# Mutating an antibody Fv against archaeal RNA polymerase subunit H

The target was DNA-directed RNA polymerase subunit H from Archaea, possibly a single domain of it.

Target sequence: MLTHIIIKMHILQPKHTKLNEKESEEFLKKLNISKAQLPKIFIDDPSLQEGWEIGDIIKIERKDDETEEVAIYYRVVI

Starting Fv, numbered sequentially along each chain: VH: QVQLVQSGAEVRKPGASVKVSCKASGDSFNSHTMSWVRQAPGQGLEWMGGIIISIDKVNYAQAFQGRVTITANESTSTAYMELSSLRSEDTAIYYCARLDNLLGVFEYWGAGTLVTVSS VL: DIQMTQSPSTLSASIGDRVTITCRASEGISDDLAWYQQKPGKAPKLLIYKASTLQSGAPSRFSGSGSGTDFTLTISSLQPDDFATYYCQQNDPAPWTFGGGTKLEIK

Predicted structure:
């Protein structure tokens, strides 16, 4: 029971990807912000992949239950 | 389905203020950057500013700095634009538009709110 | 601020014509250029982004080209639905600015 629930929750978890350096620079420039202004995600968060580092900008894709669009969130690793 | 629903038309006298609302559908409001773009009769599009809702940060166009205030209420999924010290040349349709944070383009627009400034 | 200059301001054309609209940026913006279509009484609609990428759902007869300062929007074979006003928009740095528009009219 619990293992199946955990597996289903994992499959439904938001997709996490890392912006490369160029994408990160363009993103911050377009929004006129610094990394310090972004919402945070801790480096030990289980959703992060190995090799992702403090200061990386993570793109988080989550399905909006009402509109069915993929909503996109950005967080900086700390 | 994404929808941006704007408040109704407004009439104001010169020197007054106006506040236009834009309600976004869905439960992802915090992820959005909501911008305001106006269009005077027979004229082009003019970006006024936008709010990055997750961090409550506003970028204003220089032409509107000091006269425009852009805010958002996460509990009602609604963004607001308030323009003060109205002049007749502020007569325009005011659109809310949602910014793609990576591409910097406006894929979703409200239907617009006509603001008429006349004595 | 980056100024965007569109030409022509008005263009008369017939169904089936190939139409080209130009947009010039006052300084280099790489490929950070979008095109919008607006019909009377309606909000603008995104057609093209990153200078040449067609928005999902936009007709394939629309294409964009250019980089740096000089950009074009092309309609390969004009259809009745294409009579509208077209705006370019730079999005390299804020403040984002729009061109003055090109009104495309039936000849």
């Amino acid at each position: 029971m619990l293992t199946h629930i955990i597996i289903k929750m994992h499959i439904l978890q938001p997709k996490h990807t890392k912006l490369n350096e160029k994408e990160s620079e363009e993103f911050l420039k377009k929004l006129n912000i610094s990394k310090a202004q972004l919402p945070k995600i801790f480096i030990d968060d289980p959703s992060l992949q190995e090799g992702w580092e403090i200061g990386d900008i993570i793109k988080i894709e989550r399905k909006d239950d009402e509109t069915e669009e993929v909503a996109i969130y950005y967080r900086v690793v700390i | 389905q994404v929808q941006l629903v704007q408040s109704g038309a407004e009439v104001r006298k010169p020197g007054a203020s106006v506040k236009v609302s834009c309600k976004a559908s869905g439960d992802s409001f915090n992820s959005h950057t909501m911008s305001w773009v106006r269009q005077a009769p027979g004229q082009g599009l003019e970006w006024m500013g936008g709010i990055i809702i997750s961090i409550d940060k506003v970028n204003y166009a220089q032409a509107f700095q000091g006269r425009v205030t852009i805010t958002a209420n996460e509990s009602t999924s609604t963004a607001y634009m308030e323009l003060s010290s109205l002049r007749s040349e502020d007569t325009a349709i005011y659109y809310c538009a949602r910014l793609d944070n990576l591409l910097g383009v406006f894929e979703y627009w409200g239907a617009g709110t006509l603001v008429t400034v006349s004595s | 601020d980056i100024q965007m200059t569109q030409s022509p301001s008005t263009l008369s054309a017939s169904i089936g014509d190939r139409v080209t609209i130009t947009c010039r940026a006052s300084e280099g913006i790489s490929d950070d250029l979008a095109w919008y279509q607006q019909k009377p009484g309606k909000a603008p609609k995104l057609l093209i982004y990153k200078a040449s990428t067609l928005q999902s759902g936009a007709p394939s007869r629309f294409s964009g080209s250019g980089s740096g300062t000089d950009f074009t929007l092309t309609i390969s074979s004009l259809q009745p639905d294409d009579f509208a006003t077209y705006y370019c928009q730079q999005n390299d740095p804020a403040p984002w600015t729009f061109g003055g528009g090109t009104k495309l009219e039936i000849k």

Every structure and binding outcome described here came from computation, and none was measured.

## Design 1: heavy p.Gly104Leu

The heavy p.Gly104Leu variant was predicted to form a much weaker complex than the starting Fv. Gly104, in CDR-H3, had only grazed target Lys30, and with leucine the complex could not be modelled reliably. Glycine has no side chain and permits unusual backbone angles, so leucine may have crowded the site or strained the loop.

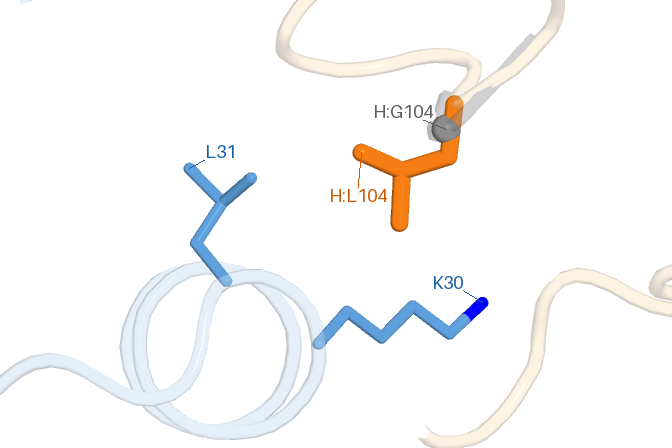
Heavy p.Gly104Leu beside target Lys30 and Leu31, with the old residue in gray, the new in orange and the target in blue. These views use one predicted model apiece and draw its polar contacts as dashes; the text goes by what most predictions agree on, which may be fewer bonds.

## Design 2: heavy p.Ser28Thr

The heavy p.Ser28Thr variant was predicted to bind worse than the starting Fv. In CDR-H1, threonine kept serine's backbone and side-chain hydrogen bonds to target Asp64 and added packing against Asp64 and Ala71. Heavy Asn30 gained a hydrogen bond to target Tyr73, but heavy Asn101 left target Phe27. The local contacts did not explain the decline.

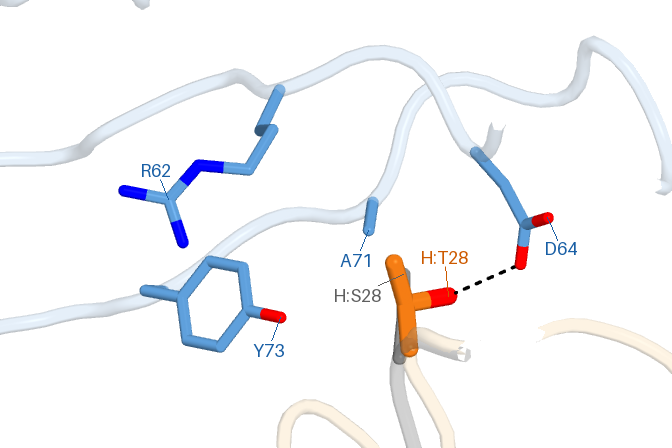
Heavy p.Ser28Thr with target Arg62, Asp64, Ala71 and Tyr73.

## Design 3: heavy p.Gly26Asp and p.Asp27Lys

With heavy p.Gly26Asp and p.Asp27Lys, the computed affinity declined. The backbones of these CDR-H1 residues had hydrogen-bonded to target Glu66 and Asp64, respectively. Now Asp26 sat near the like charge of target Glu69, and Lys27 merely brushed the acidic patch. Heavy Ser28 and Gln1 also lost their bonds to target Asp64 and Thr67, suggesting that the loop had slipped out of register.

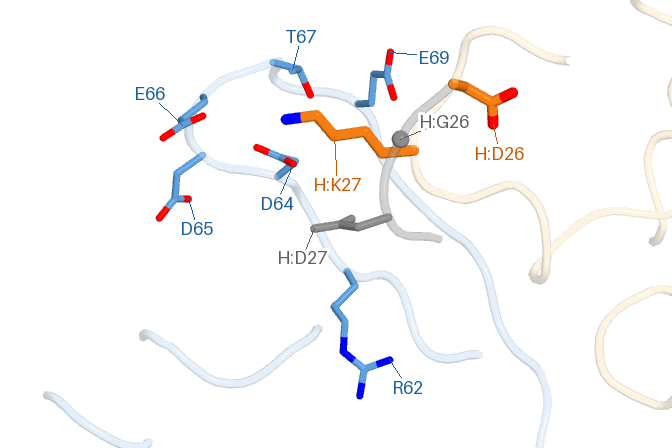
Heavy p.Gly26Asp and p.Asp27Lys near target Asp64, Asp65, Glu66, Thr67 and Glu69.

## Design 4: heavy p.Ser31Glu and p.Lys57Ser

Heavy p.Ser31Glu with p.Lys57Ser was expected to impair engagement severely. Ser31 in CDR-H1 had rested against target Tyr73. Lys57 in CDR-H2 had hydrogen-bonded to the backbone of target Asn32 and lain along Ile33 and Gln37, a reach that serine lacks. No dependable complex emerged, and either mutation could have been responsible.

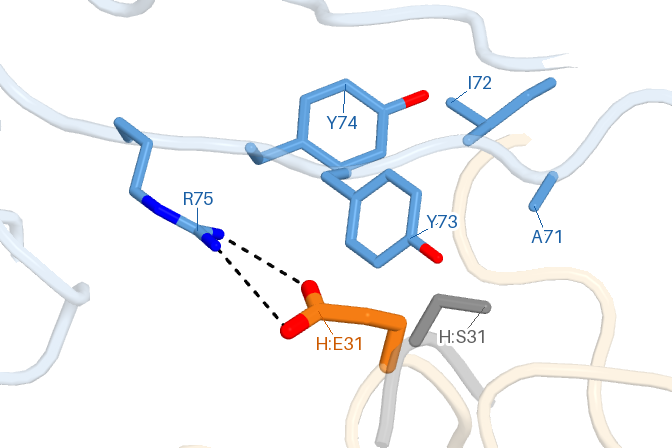
Heavy p.Ser31Glu beside the target stretch from Ala71 to Arg75.

## Design 5: heavy p.Asp27Lys and p.Ser28Val

The variant carrying heavy p.Asp27Lys and p.Ser28Val bound less tightly in the prediction. Lys27 replaced a charge repulsion with a salt bridge to target Glu66, and Val28 lay against target Glu69 and Ala71. However, both positions gave up their hydrogen bonds to target Asp64. Those bonds may have been worth more than a complementary charge.

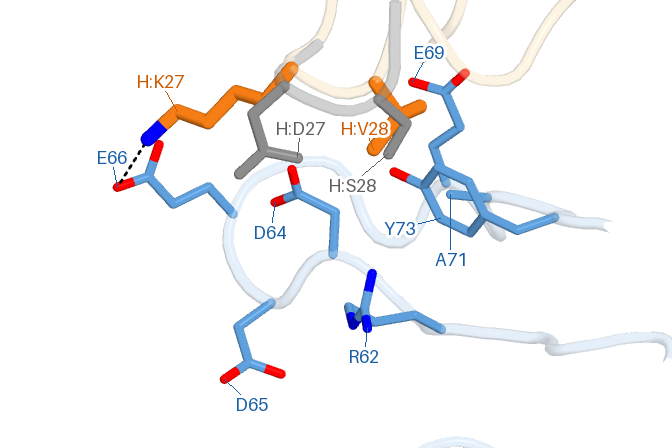
Heavy p.Asp27Lys and p.Ser28Val with target Asp64, Glu66, Glu69 and Ala71.

## Design 6: light p.Asp92Leu

The light p.Asp92Leu variant was predicted to bind better and became the current lead. Asp92 in CDR-L3 had formed a salt bridge with target Lys29, whereas leucine made only glancing contact with Lys29 and Lys30. Light Asp32 also came near the like charge of target Glu26.

These contacts offered no clear reason for the gain. Possibly the salt bridge had not repaid the cost of stripping water from aspartate, while leucine suited the hydrocarbon stems of the lysines.

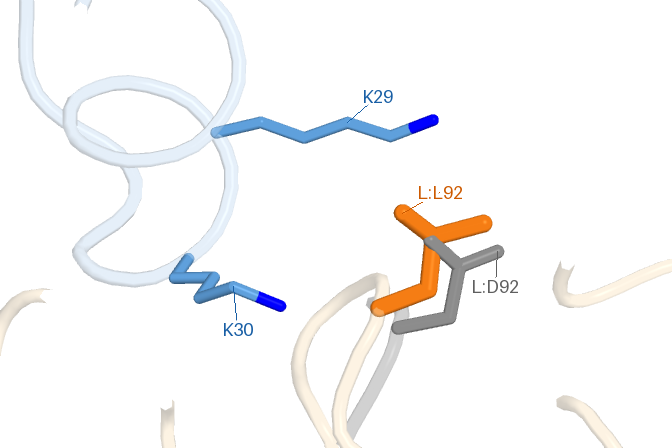
Light p.Asp92Leu beside target Lys29 and Lys30.

## Design 7: heavy p.Gly104Ala and light p.Trp96Tyr

For heavy p.Gly104Ala with light p.Trp96Tyr, the modelled affinity fell below that of the current lead. Ala104 pressed against target Lys30, while Tyr96 in CDR-L3 kept tryptophan's packing there and added a hydrogen bond to the lysine's backbone. Farther away, heavy Ser31 gained contact with target Ile72, but heavy Asp27 and Val2 lost their holds on target Asp64 and Glu69. Filling space around Lys30 may have shifted the whole Fv.

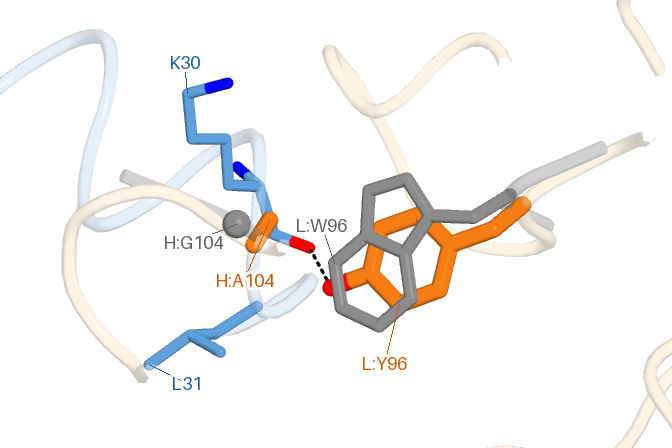
Heavy p.Gly104Ala and light p.Trp96Tyr around target Lys30 and Leu31.

## Design 8: heavy p.Asn101Asp

Heavy p.Asn101Asp was predicted to weaken engagement. Asn101 in CDR-H3 had nestled against target Phe27 and Leu31, and aspartate retained only Leu31. Although heavy Leu102 reached target Leu19, the backbone bonds from heavy Asp27 and Ser28 to target Asp64 disappeared. The two side chains are nearly the same shape, so the likely problem was a charge placed against a hydrophobic surface.

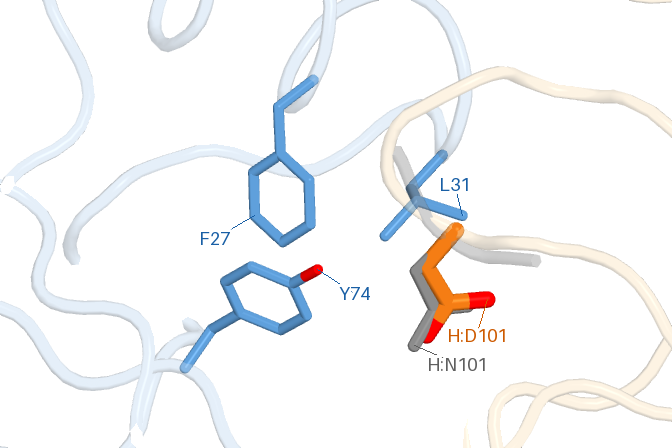
Heavy p.Asn101Asp with target Phe27, Leu31 and Tyr74.

## Design 9: heavy p.Gly26Asn and p.Gly104Pro

The heavy p.Gly26Asn and p.Gly104Pro variant was computed to bind far less tightly than the current lead. In the lead, Gly26 skimmed target Asp64, Glu66 and Thr67, and Gly104 skimmed Lys30. The variant's placement was too uncertain to assign contacts. Either loop may have needed glycine's flexibility, which proline in particular removes.

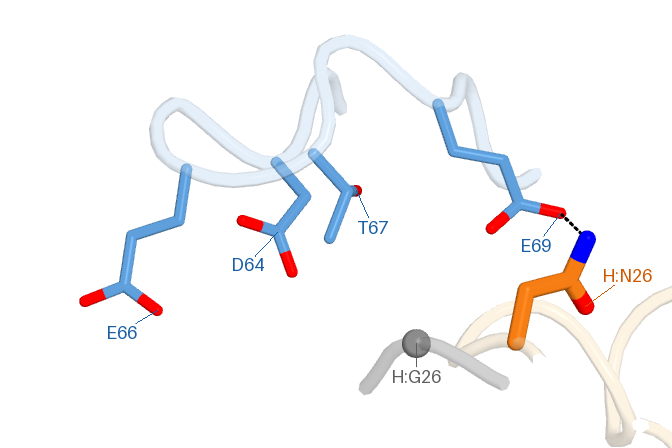
Heavy p.Gly26Asn near target Asp64, Glu66, Thr67 and Glu69.

## Design 10: light p.Trp96Tyr

On its own, light p.Trp96Tyr gave a variant predicted to bind worse than the current lead. Tyrosine hydrogen-bonded to the backbone of target Lys30 but lacked the packing of the larger tryptophan ring, and heavy Asn101 lost contact with target Phe27. In this setting, the new bond apparently did not make up for the lost surface.

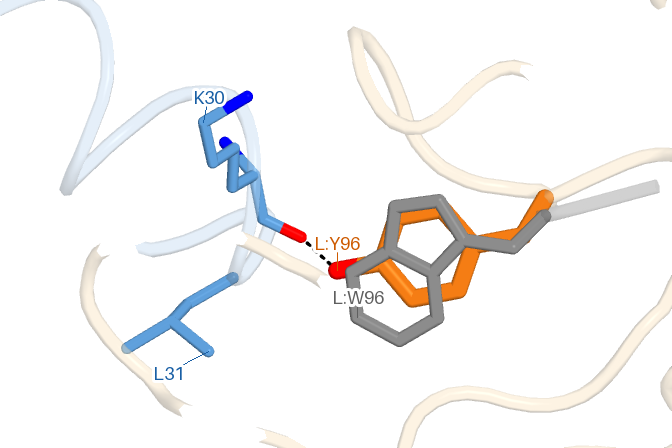
Light p.Trp96Tyr beside target Lys30 and Leu31.

## Design 11: heavy p.Lys57Ser and light p.Asp32Lys

With heavy p.Lys57Ser and light p.Asp32Lys, the predicted affinity dropped sharply. Asp32 in CDR-L1 had formed a salt bridge with target Lys30, despite lying near Glu26, so lysine would have set two positive charges together. Ser57 again removed the long side chain that reached target Asn32, Ile33 and Gln37. No trustworthy binding arrangement was found, and the two effects could not be separated.

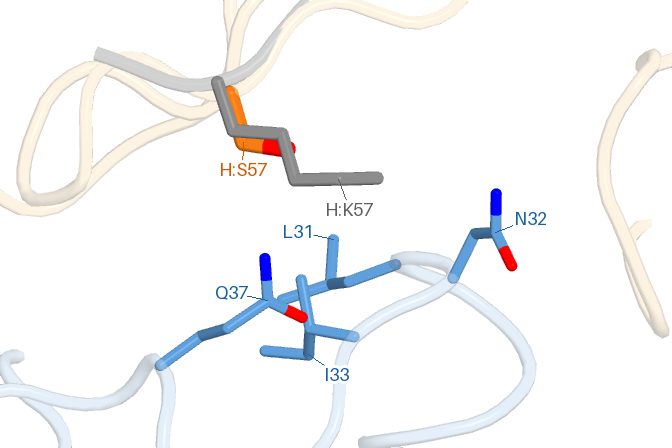
Heavy p.Lys57Ser, with the variant laid onto the earlier design's pose, near target Leu31, Asn32, Ile33 and Gln37.

## Design 12: heavy p.Asp27Tyr and light p.Leu92Trp

Heavy p.Asp27Tyr with light p.Leu92Trp was expected to impair engagement greatly. Both rings found partners, Tyr27 against target Glu69 and Trp92 against target Glu26 and Lys29. Heavy Ser28 and Asn30 bonded to target Tyr73, but heavy residues 27 and 28 lost their bonds to target Asp64, and heavy Asn101 left target Phe27. The added bulk seemed to have displaced more useful contacts than it created.

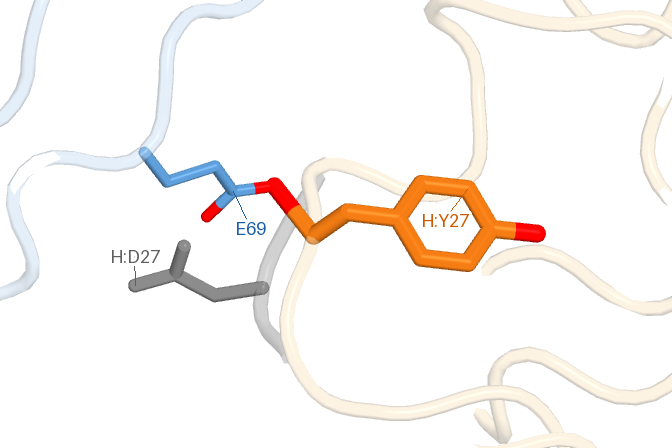
Heavy p.Asp27Tyr near target Glu69, with the old binder laid onto the new pose.

## Design 13: light p.Ala94Ile and p.Trp96Tyr

The variant with light p.Ala94Ile and p.Trp96Tyr was predicted to bind more tightly and became the current lead, with both mutations retained. Ala94 in CDR-L3 had scarcely reached target Lys30, whereas isoleucine settled against target Asn32. Tyr96 again traded packing for a bond to the Lys30 backbone. Light Asn91 gained a side-chain hydrogen bond to Lys30, while heavy Lys57 left target Gln37.

Because p.Trp96Tyr alone had been unfavorable in the same background, the gain depended on Ile94. Whether isoleucine needed the tyrosine beside it was not tested.

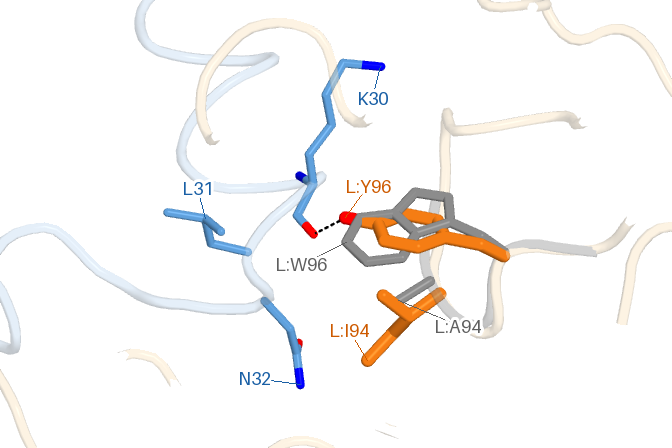
Light p.Ala94Ile and p.Trp96Tyr with target Lys30, Leu31 and Asn32.

## Design 14: heavy p.Tyr108Trp and light p.Leu92Phe

The heavy p.Tyr108Trp and light p.Leu92Phe variant bound much worse in the model. Position 108 in CDR-H3 stayed in marginal contact with target Glu69. Leu92 had by now settled against target Lys29, and phenylalanine extended that contact to Lys30. However, light Asn91 lost its backbone bond to Lys30, and light Lys50 exchanged a salt bridge with target Glu26 for an unfavorable approach to Lys30. The ring at 92 may have disturbed this network, although it was not tested alone.

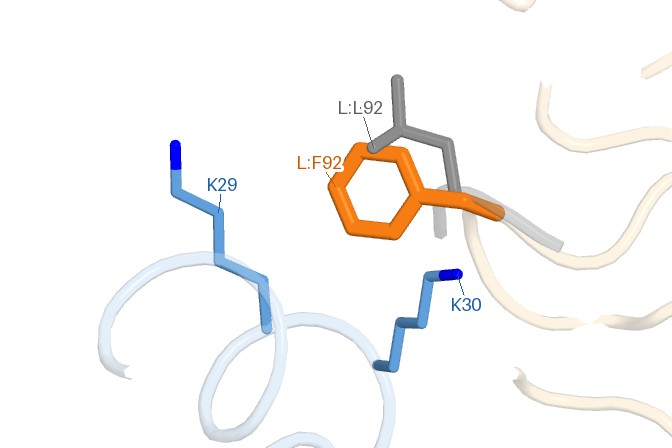
Light p.Leu92Phe beside target Lys29 and Lys30.

## Design 15: heavy p.Ser31Asp and light p.Asn91Trp

For heavy p.Ser31Asp with light p.Asn91Trp, the computed affinity declined steeply. Ser31 had lain against target Tyr73, and Asn91 in CDR-L3 had held target Lys30 through backbone and side-chain hydrogen bonds. The variant could not be positioned with confidence. An acid beside the aromatic ring or a bulky indole beside Lys30 could each have been the cause.

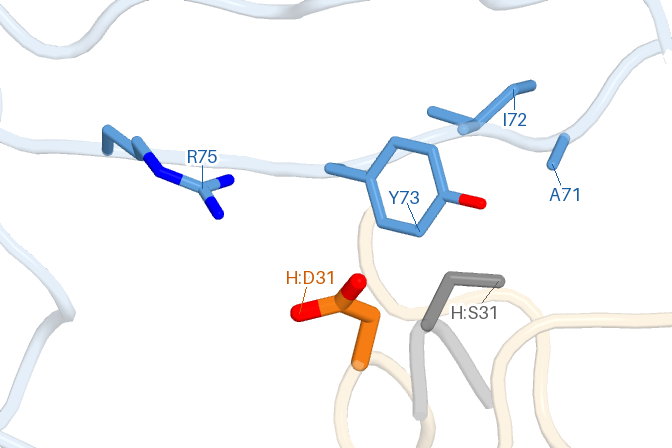
Heavy p.Ser31Asp with target Ala71, Ile72, Tyr73 and Arg75.

## Design 16: light p.Asn91Tyr and p.Leu92Glu

Light p.Asn91Tyr with p.Leu92Glu was predicted to impair engagement drastically. The pair removed the amide that bonded to target Lys30 and the leucine that rested on target Lys29, and left no convincing model of the complex. Glutamate might have seemed a natural partner for lysine, but aspartate here had already fared worse than leucine. Crowding by Tyr91 was equally plausible.

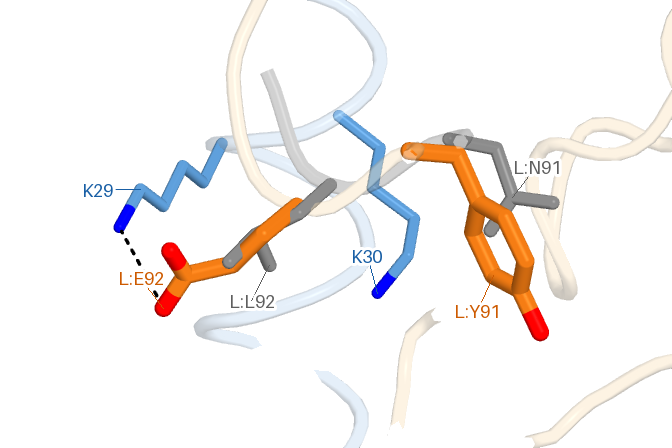
Light p.Asn91Tyr and p.Leu92Glu near target Lys29 and Lys30.

## Design 17: heavy p.His32Tyr and p.Ser54Glu

The heavy p.His32Tyr and p.Ser54Glu variant was predicted to form a tighter complex and replaced the current lead. Ser54 in CDR-H2 had only brushed target Pro39, whereas glutamate lay against it and reached target Arg75 to form a salt bridge. Position 32 in CDR-H1 made no consistent target contact as either residue.

Heavy Asn30 gained a hydrogen bond to target Tyr73 and heavy Ser28 fitted more closely against target Asp64, while heavy Lys57 left target Ile33. Glu54 offered the more direct explanation, but Tyr32 might have helped shape its loop.

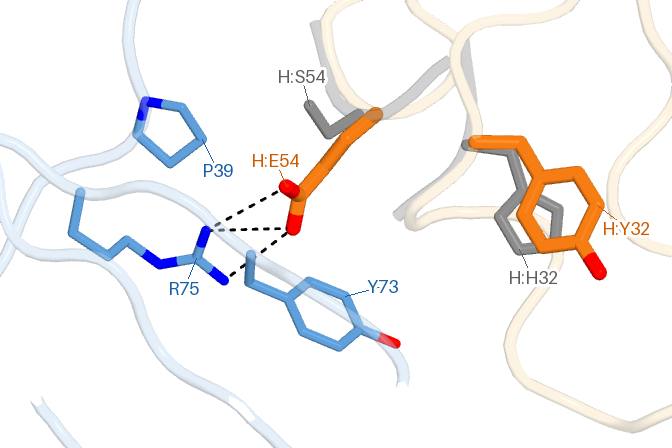
Heavy p.His32Tyr and p.Ser54Glu with target Pro39, Tyr73 and Arg75.

## The final design and the target's preferences

Design 17 was the best overall, with a confidently modelled interface and much stronger predicted binding than the starting Fv. It carried heavy p.His32Tyr and p.Ser54Glu together with light p.Asp92Leu, p.Ala94Ile and p.Trp96Tyr.

Final sequence: VH: QVQLVQSGAEVRKPGASVKVSCKASGDSFNSYTMSWVRQAPGQGLEWMGGIIIEIDKVNYAQAFQGRVTITANESTSTAYMELSSLRSEDTAIYYCARLDNLLGVFEYWGAGTLVTVSS VL: DIQMTQSPSTLSASIGDRVTITCRASEGISDDLAWYQQKPGKAPKLLIYKASTLQSGAPSRFSGSGSGTDFTLTISSLQPDDFATYYCQQNLPIPYTFGGGTKLEIK

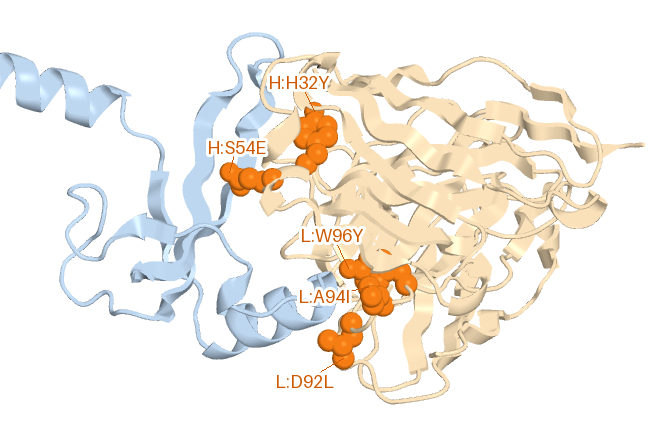
The whole final complex, with the target in pale blue, the binder in pale orange and side chains that differ from the start as orange spheres.

Around target Lys30, the predictions favored polar partners flanked by aliphatic side chains. Light Asp32 supplied a salt bridge and light Asn91 hydrogen bonds, while light Leu92 covered target Glu26 and Lys29 and light Ile94 met target Asn32. Tyrosine at light 96 was favored only alongside Ile94. Target Phe27 and Leu31 suited the neutral heavy Asn101, and every design that replaced heavy Gly104 fared worse.

At the acidic patch around target Asp64, the predictions favored keeping heavy Gly26, Asp27 and Ser28, whose hydrogen bonds seemed to matter more than charge matching. Elsewhere, the best design kept a small heavy Ser31 against target Tyr73 and a long heavy Lys57 reaching the backbone of target Asn32, and added an acidic heavy Glu54 facing target Arg75.

The clearest choices to avoid were bulk at heavy 104, a negative charge at heavy 101 and aspartate at light 92. On the less certain evidence of paired mutations, the predictions also disfavored aromatic rings at light 91 and 92, acids at heavy 31, serine at heavy 57 and charge reversal at light 32.